# Mutating a minibinder against a bacterial HIT domain-containing protein

The target is a HIT domain-containing protein from bacteria.

Target sequence: MDCIFCEIAAGNIPAKKVFEDDDVIAFLDVNPASFGHTLVVPKQHVRNFMEADAATIGKVFGVASALGRVLQAKLGASGMNLLSNAGESAGQTVDHFHIHLIPRYDDRTQEALTLEFGPMDLDLDQVLAKIQH

Starting binder: GVQKALDLIAAKLGELTEENGHDRILAIAKKLNKNLEVEQFEEEYSTFFVVELRNEKTGEYTIVAVYVWDHKTKKMSQIIRKFN

Predicted complex (target, then binder):
Amino acid sequence: MDCIFCEIAAGNIPAKKVFEDDDVIAFLDVNPASFGHTLVVPKQHVRNFMEADAATIGKVFGVASALGRVLQAKLGASGMNLLSNAGESAGQTVDHFHIHLIPRYDDRTQEALTLEFGPMDLDLDQVLAKIQH
Amino acid sequence: GVQKALDLIAAKLGELTEENGHDRILAIAKKLNKNLEVEQFEEEYSTFFVVELRNEKTGEYTIVAVYVWDHKTKKMSQIIRKFN
Repeated sequence: MDCIFCEIAAGNIPAKKVFEDDDVIAFLDVNPASFGHTLVVPKQHVRNFMEADAATIGKVFGVASALGRVLQAKLGASGMNLLSNAGESAGQTVDHFHIHLIPRYDDRTQEALTLEFGPMDLDLDQVLAKIQH
Repeated sequence: GVQKALDLIAAKLGELTEENGHDRILAIAKKLNKNLEVEQFEEEYSTFFVVELRNEKTGEYTIVAVYVWDHKTKKMSQIIRKFN
């Protein structure tokens, strides 16, 4: 299987590395949504956050938490989005678990991300019943 | 190398303070890998010590560990932790 994130983790494809240890690599997104947009990726191949085991989730989120603080401080970000897409309908294009760290800024020239949550008129009792039944 | 330096720093976390952290971490790191560097910066509630590895060919730096001194608790901790 030809996975670009596996190749980056193995050192076969160059990336602008931000962090690396034995289990996790972080590097800049080449199509950034903001200044400093970083991907945090386990070296072990696993498809998404729902298929990763607890140890892998912990390692990746631990690095993401620490890097988020470093990026915010060094880049002057006023906020941070953490995002992990699982599945095509959620926008996953690389089939290897990764976390997006997207620094956010009061200066809008530093970002190109817009999050819009359209309202849905839902009967939450009906939704809950489907989950329970 | 790098992992051995990180292991030694982790073993000495209780001895590290805001005042000695940069020099002590750097001394351990440099003894085991000449391309390891340490950057210190302040936040409102914490002081960060970031261990970086320099790639000799490109001159680029990659973070390999982060240590944080908490101003309130007066404790140094490694904020990237291993999970079971």

All structures and binding effects here are model predictions, and experiments might show something different.

## Round 1: I63→A

Binder I63, on the third strand, rests against target F19 and forms backbone hydrogen bonds with target V18 and E20. Alanine cuts its side chain to a methyl group.

Computed binding goes down relative to the starting design, our first reference. The mutant cannot be placed reliably on the target, so its contacts are unknown. Isoleucine favors strand geometry and may help hold this backbone in position for pairing.

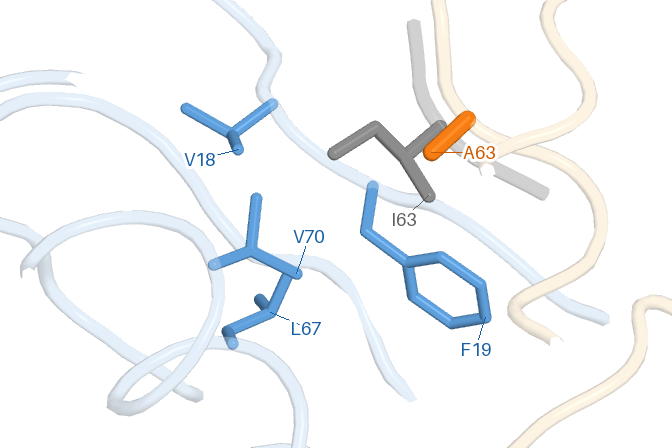
I63→A near target V18, F19, L67 and V70, with the old side chain gray, the new one orange and target residues blue. Here and below, any dashes link polar atoms that lie close in one sampled model; some don't hold up in repeat predictions, and the text doesn't count them.

## Round 2: F83→P

F83, in the binder's C-terminal loop, lies against target G58 and K59. Proline removes the aromatic ring and restricts the backbone.

Predicted binding is about the same, and the reference stays. With no dependable model of this complex, it is unclear how proline is accommodated, but the phenyl ring seems to contribute little.

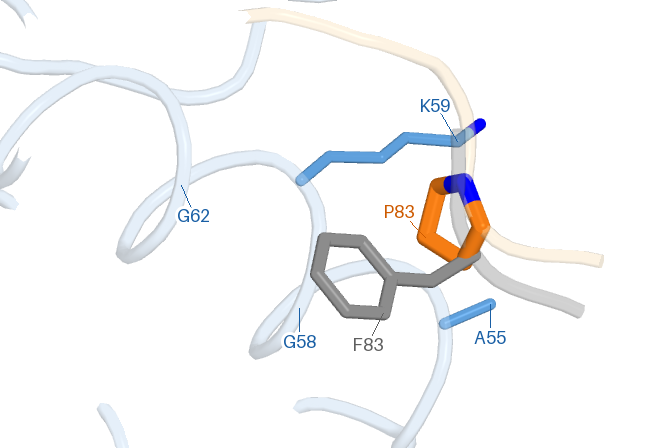
F83→P beside target A55, G58, K59 and G62.

## Round 3: F83→W

Tryptophan puts a larger ring system where binder F83 meets target G58 and K59.

Computed binding hardly moves. W83 keeps that packing and adds a hydrogen bond to the G58 backbone. Such a bond may gain little if it merely replaces one with water.

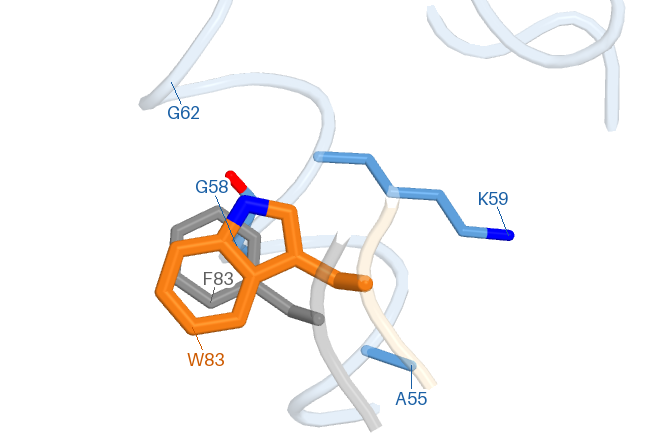
F83→W with target A55, G58, K59 and G62.

## Round 4: A65→F

Binder A65, on the third strand, only grazes target F19. Phenylalanine is far bulkier and has a longer reach.

The predicted effect is neutral, so alanine stays. The mutant's placement is too uncertain to show whether the new ring reaches the target.

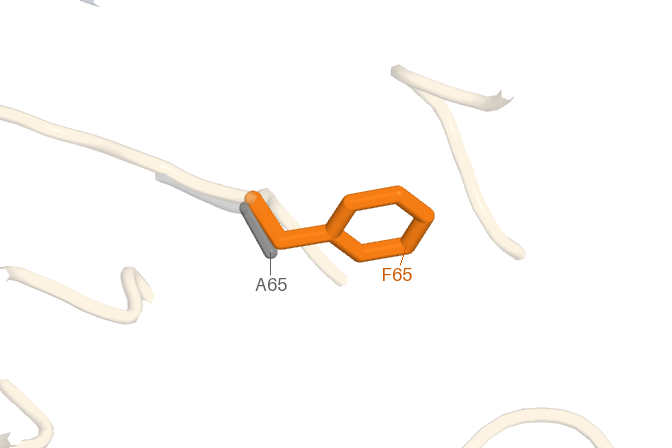
A65→F, with no target residue near enough to be drawn.

## Round 5: F83→H

Histidine replaces the binder phenylalanine at target G58 and K59 with a smaller, polar ring.

Computed binding goes up sharply, and this variant becomes the reference. H83 sits elsewhere, using its backbone to hydrogen-bond with target D21 and the backbone of D22. The interface shifts too: binder T62 trades target F19 and E20 for V18, and binder I63 loses its bond to E20. Binder V68 and K82 now meet target R69 and F19, respectively. A polar residue may free the loop to adopt this arrangement, whereas phenylalanine and tryptophan favor the old patch.

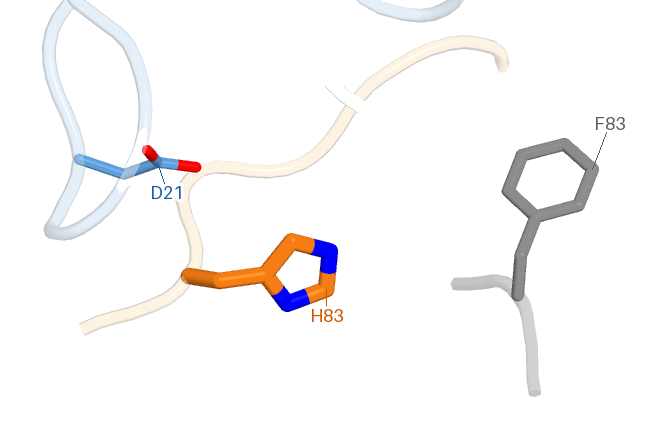
F83→H near target D21, with the old binder superimposed on the new pose.

## Round 6: I80→G

Binder I80, on the fourth strand, nestles among target F19, V63 and A66. Glycine removes the side chain altogether.

The mutation is expected to reduce affinity. G80 only brushes target K59 and V63, and other contacts rearrange, with binder V66 losing target V70 and binder F41 gaining it. The likely cost is an unfilled hydrophobic patch, perhaps compounded by a more flexible strand.

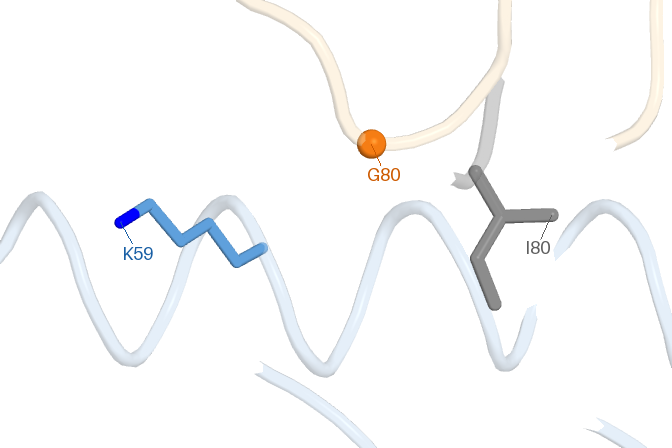
I80→G near target K59, with the old binder overlaid on the new pose.

## Round 7: H83→E

Binder H83 holds target D21 and D22 through its backbone. Glutamate brings a negative charge close to these acidic residues.

Predicted binding is essentially unchanged, and histidine stays. E83 makes the same backbone bonds, although binder V68 loses touch with target R69. This suggests that the gain in round 5 comes from the loop's placement, which either polar side chain can support.

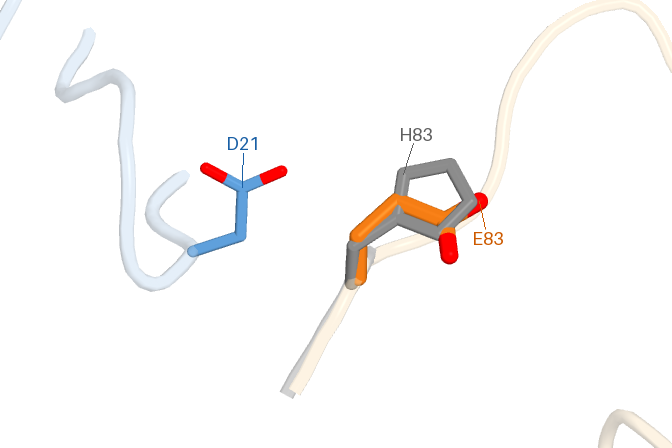
H83→E next to target D21.

## Round 8: V68→D

Binder V68, on the third strand, leans on R69 in the target helix. Aspartate is similar in size but negatively charged.

No real change in affinity is expected. D68 forms a salt bridge with R69, and binder S46 gains a hydrogen bond to the same arginine. The cost of stripping water from the charged groups may cancel their attraction.

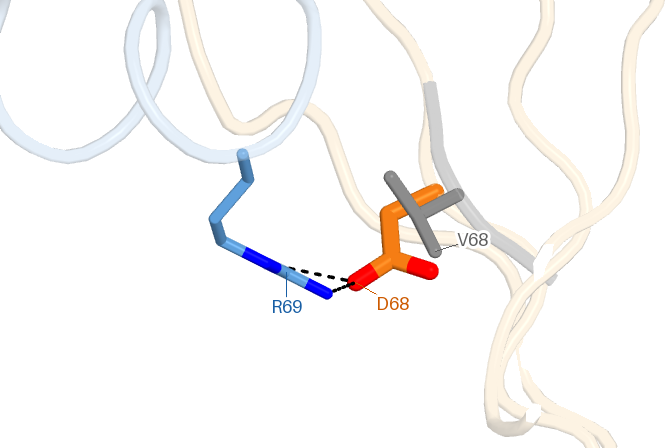
V68→D beside target R69.

## Round 9: T62→S

Binder T62, on the third strand, sits against target K17 and V18. Serine keeps the hydroxyl and drops the methyl group.

The predicted effect is negative. S62 makes only faint contact with either residue. Threonine's methyl probably supplies useful packing, and its branched shape may steady the strand where it pairs with the target.

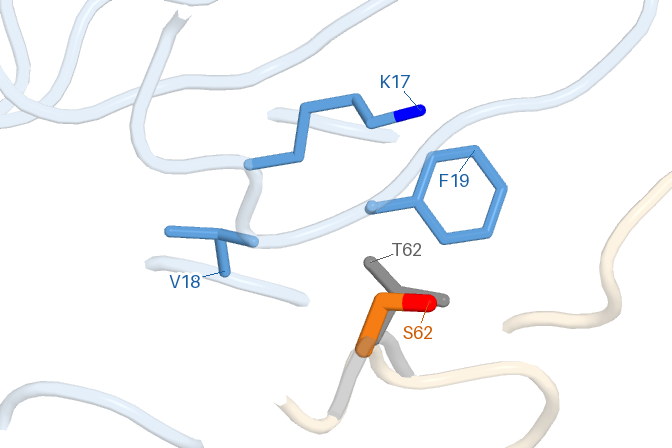
T62→S with target K17, V18 and F19.

## Round 10: I79→V

On the binder's fourth strand, I79 covers target A66 and R69. Valine is also branched and hydrophobic, but has one carbon fewer.

This mutation is predicted to diminish binding. V79 scarcely reaches A66 or R69. Since both side chains suit a strand, the shorter reach toward the target helix is the likeliest explanation.

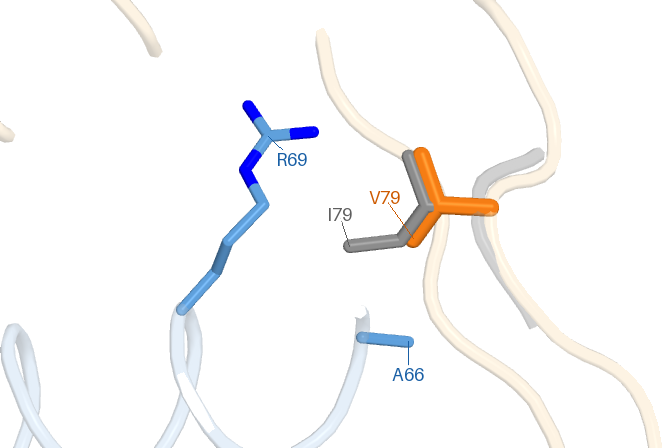
I79→V facing target A66 and R69.

## Round 11: I80→L

Binder I80 contacts target F19, V63 and A66. Leucine has the same atoms, with its branch one carbon farther from the backbone.

The change is expected to enhance affinity, and L80 joins H83 in the reference. Leucine keeps the earlier contacts and also reaches target L67. Its forked tip appears to fit deeper between the target's strand and helix without adding bulk.

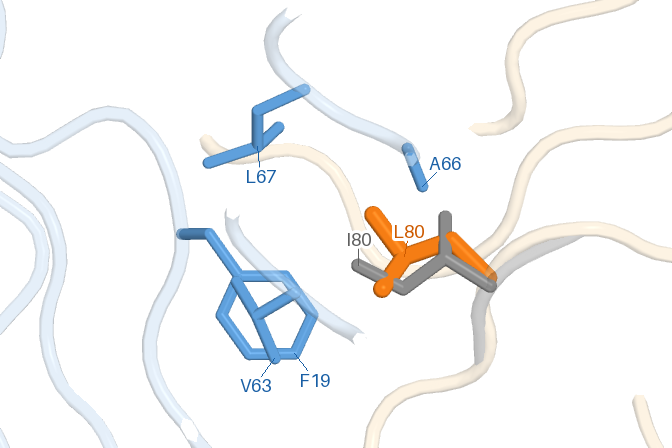
I80→L among target F19, V63, A66 and L67.

## Round 12: L80→F

Binder L80 now touches target F19, V63, A66 and L67. Phenylalanine offers more hydrophobic surface as a flat, rigid ring.

Computed binding goes down steeply. F80 retains F19, V63 and A66 but misses L67, while neighboring binder I79 loses target A66. The ring is probably too wide to settle in and may prop the strand away from the helix.

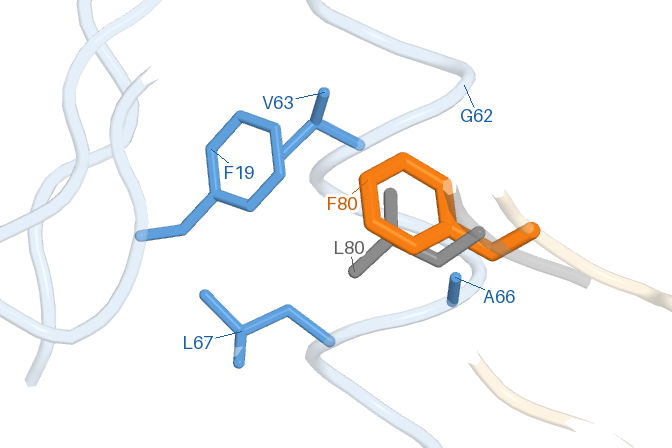
L80→F with target F19, G62, V63, A66 and L67.

## Round 13: L80→Y

Tyrosine places a ring with a hydroxyl where binder L80 meets target F19, V63, A66 and L67.

The predicted effect is strongly negative, and leucine stays. No trustworthy bound arrangement emerges. By analogy with phenylalanine, the ring may fit poorly, and a hydroxyl could be costly to bury among nonpolar side chains.

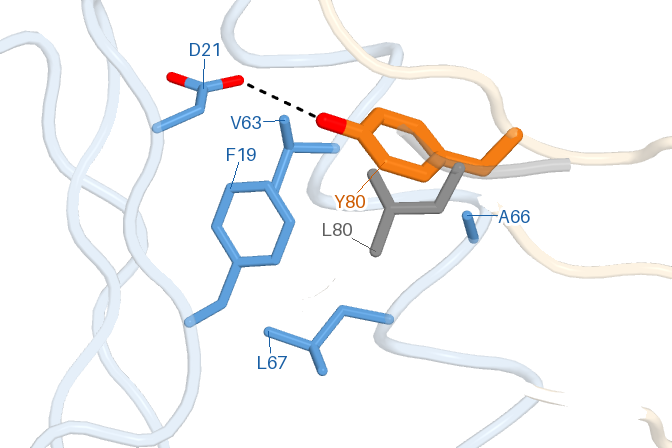
L80→Y near target F19, D21, V63, A66 and L67.

## Round 14: F41→G

F41, on the binder's first strand, lies over target A73 and K74. Glycine strips away its whole side chain.

Computed binding holds roughly level. G41 has no lasting contact with the target, and binder F48 loses target R69, while binder N84 gains a hydrogen bond to target D22. Either the ring adds little or the new bond offsets its loss.

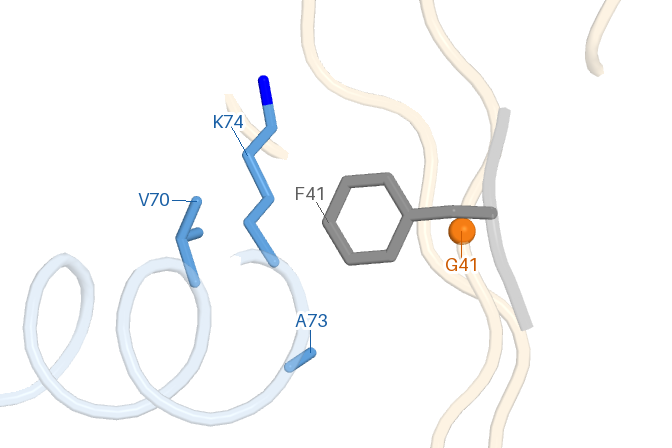
F41→G beside target V70, A73 and K74.

## Round 15: I63→H

In the reference, binder I63 pairs its backbone with that of target V18. Histidine substitutes a polar ring for the branched hydrocarbon.

The swap is predicted to diminish binding. H63 keeps the backbone bond and even adds packing against V18, so the contacts do not explain the loss. As with alanine in round 1, a weaker strand preference or lower hydrophobicity may be responsible.

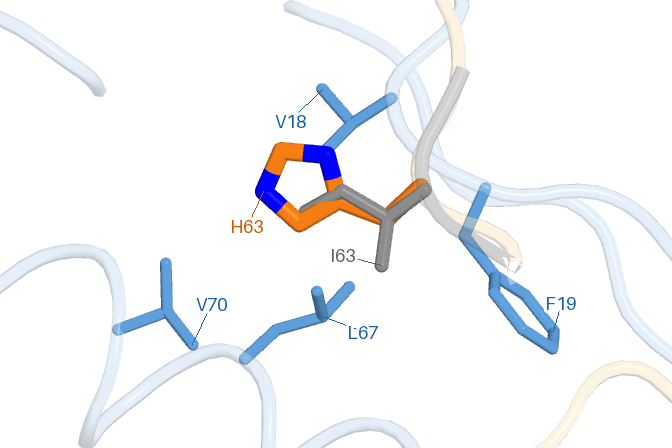
I63→H with target V18, F19, L67 and V70.

## Round 16: F41→Y

Tyrosine adds a hydroxyl to binder F41, whose ring rests on target A73 and K74.

Expected affinity stays about where it was, and phenylalanine is retained. Y41 preserves the packing and hydrogen-bonds to K74, while binder F48 loses target V70. Together with the glycine result, this points to a tolerant position.

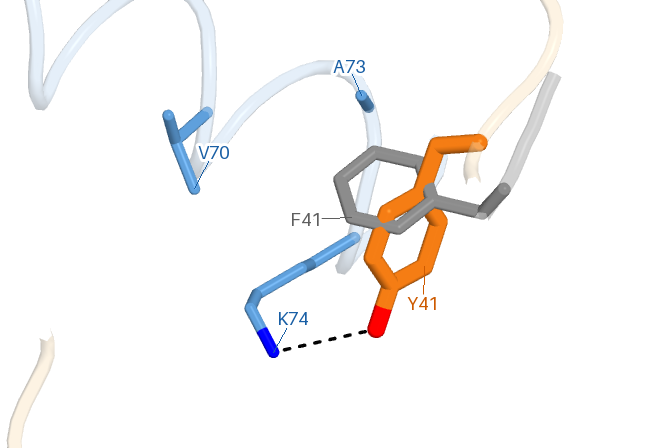
F41→Y near target V70, A73 and K74.

## Round 17: R81→F

Binder R81, on the fourth strand, has only glancing contact with target F19 and D21. Phenylalanine replaces its flexible, positively charged side chain with a nonpolar ring.

The mutation is expected to reduce affinity greatly. F81 touches the same residues just as lightly, so direct contacts offer no explanation. Arginine might provide longer-range attraction to the acidic target stretch from E20 to D22, or support the binder's own fold.

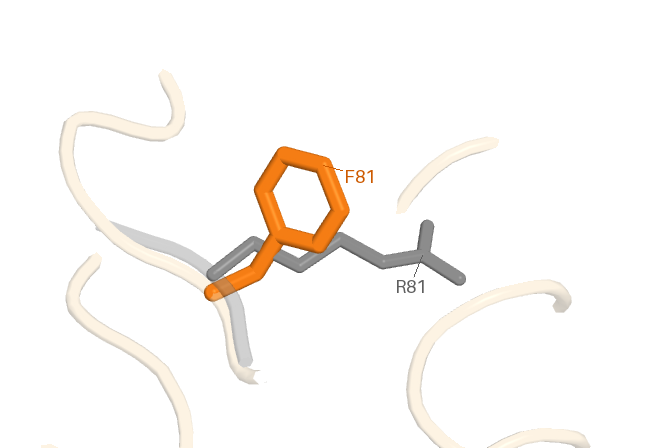
R81→F, with no target residue close enough to appear.

## Round 18: F48→L

Binder F48, on the second strand, spreads across target R69, V70 and A73. Leucine is smaller but still hydrophobic.

The predicted effect is positive, and the mutation is carried forward. L48 contacts only R69, while binder I63 now packs against target V70. Removing the ring may let the binder's sheet settle more snugly on the helix, even though position 48 itself touches less.

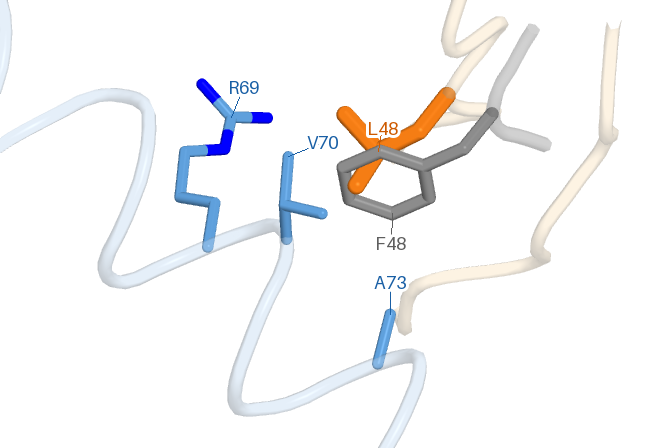
F48→L facing target R69, V70 and A73.

## The best design

The highest-ranked variant carries F48→L/I80→L/F83→H, a combination predicted to boost binding greatly over the start. Its interface is modelled with confidence.

Final binder: GVQKALDLIAAKLGELTEENGHDRILAIAKKLNKNLEVEQFEEEYSTLFVVELRNEKTGEYTIVAVYVWDHKTKKMSQILRKHN

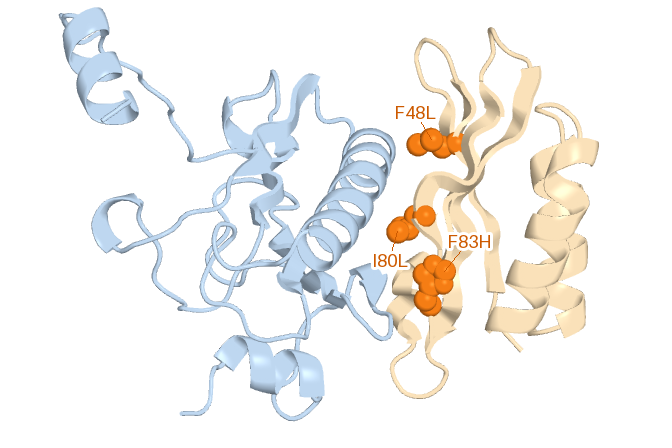
The whole final complex, with the target pale blue, the binder pale orange and side chains that differ from the start as orange spheres.

## What this target wants from a binder

The predictions favor closely fitted aliphatic side chains against the target's hydrophobic surface. Leucine at binder position 80 suits target F19, V63, A66 and L67, with isoleucine at 79 reaching target A66 and R69. At binder position 48, leucine is preferred to phenylalanine.

They also favor backbone pairing. The branched binder residues T62 and I63 lie along target K17 and V18, and a polar residue at 83, histidine or glutamate, goes with backbone bonds to target D21 and D22. Binder R81 is worth keeping despite its slight contact.

Salt bridges border the modelled interface, linking binder E39 and E52 to target K74, binder E43 to target R69, and binder E60 to target K16. These positions are not varied here, and extra polar contacts from binder positions 41 and 68 bring no predicted gain.

The binder changes that the predictions disfavor most are phenylalanine or tyrosine at 80 and phenylalanine at 81. They also argue against histidine at 63 and against shortening the side chains at 62, 63, 79 or 80.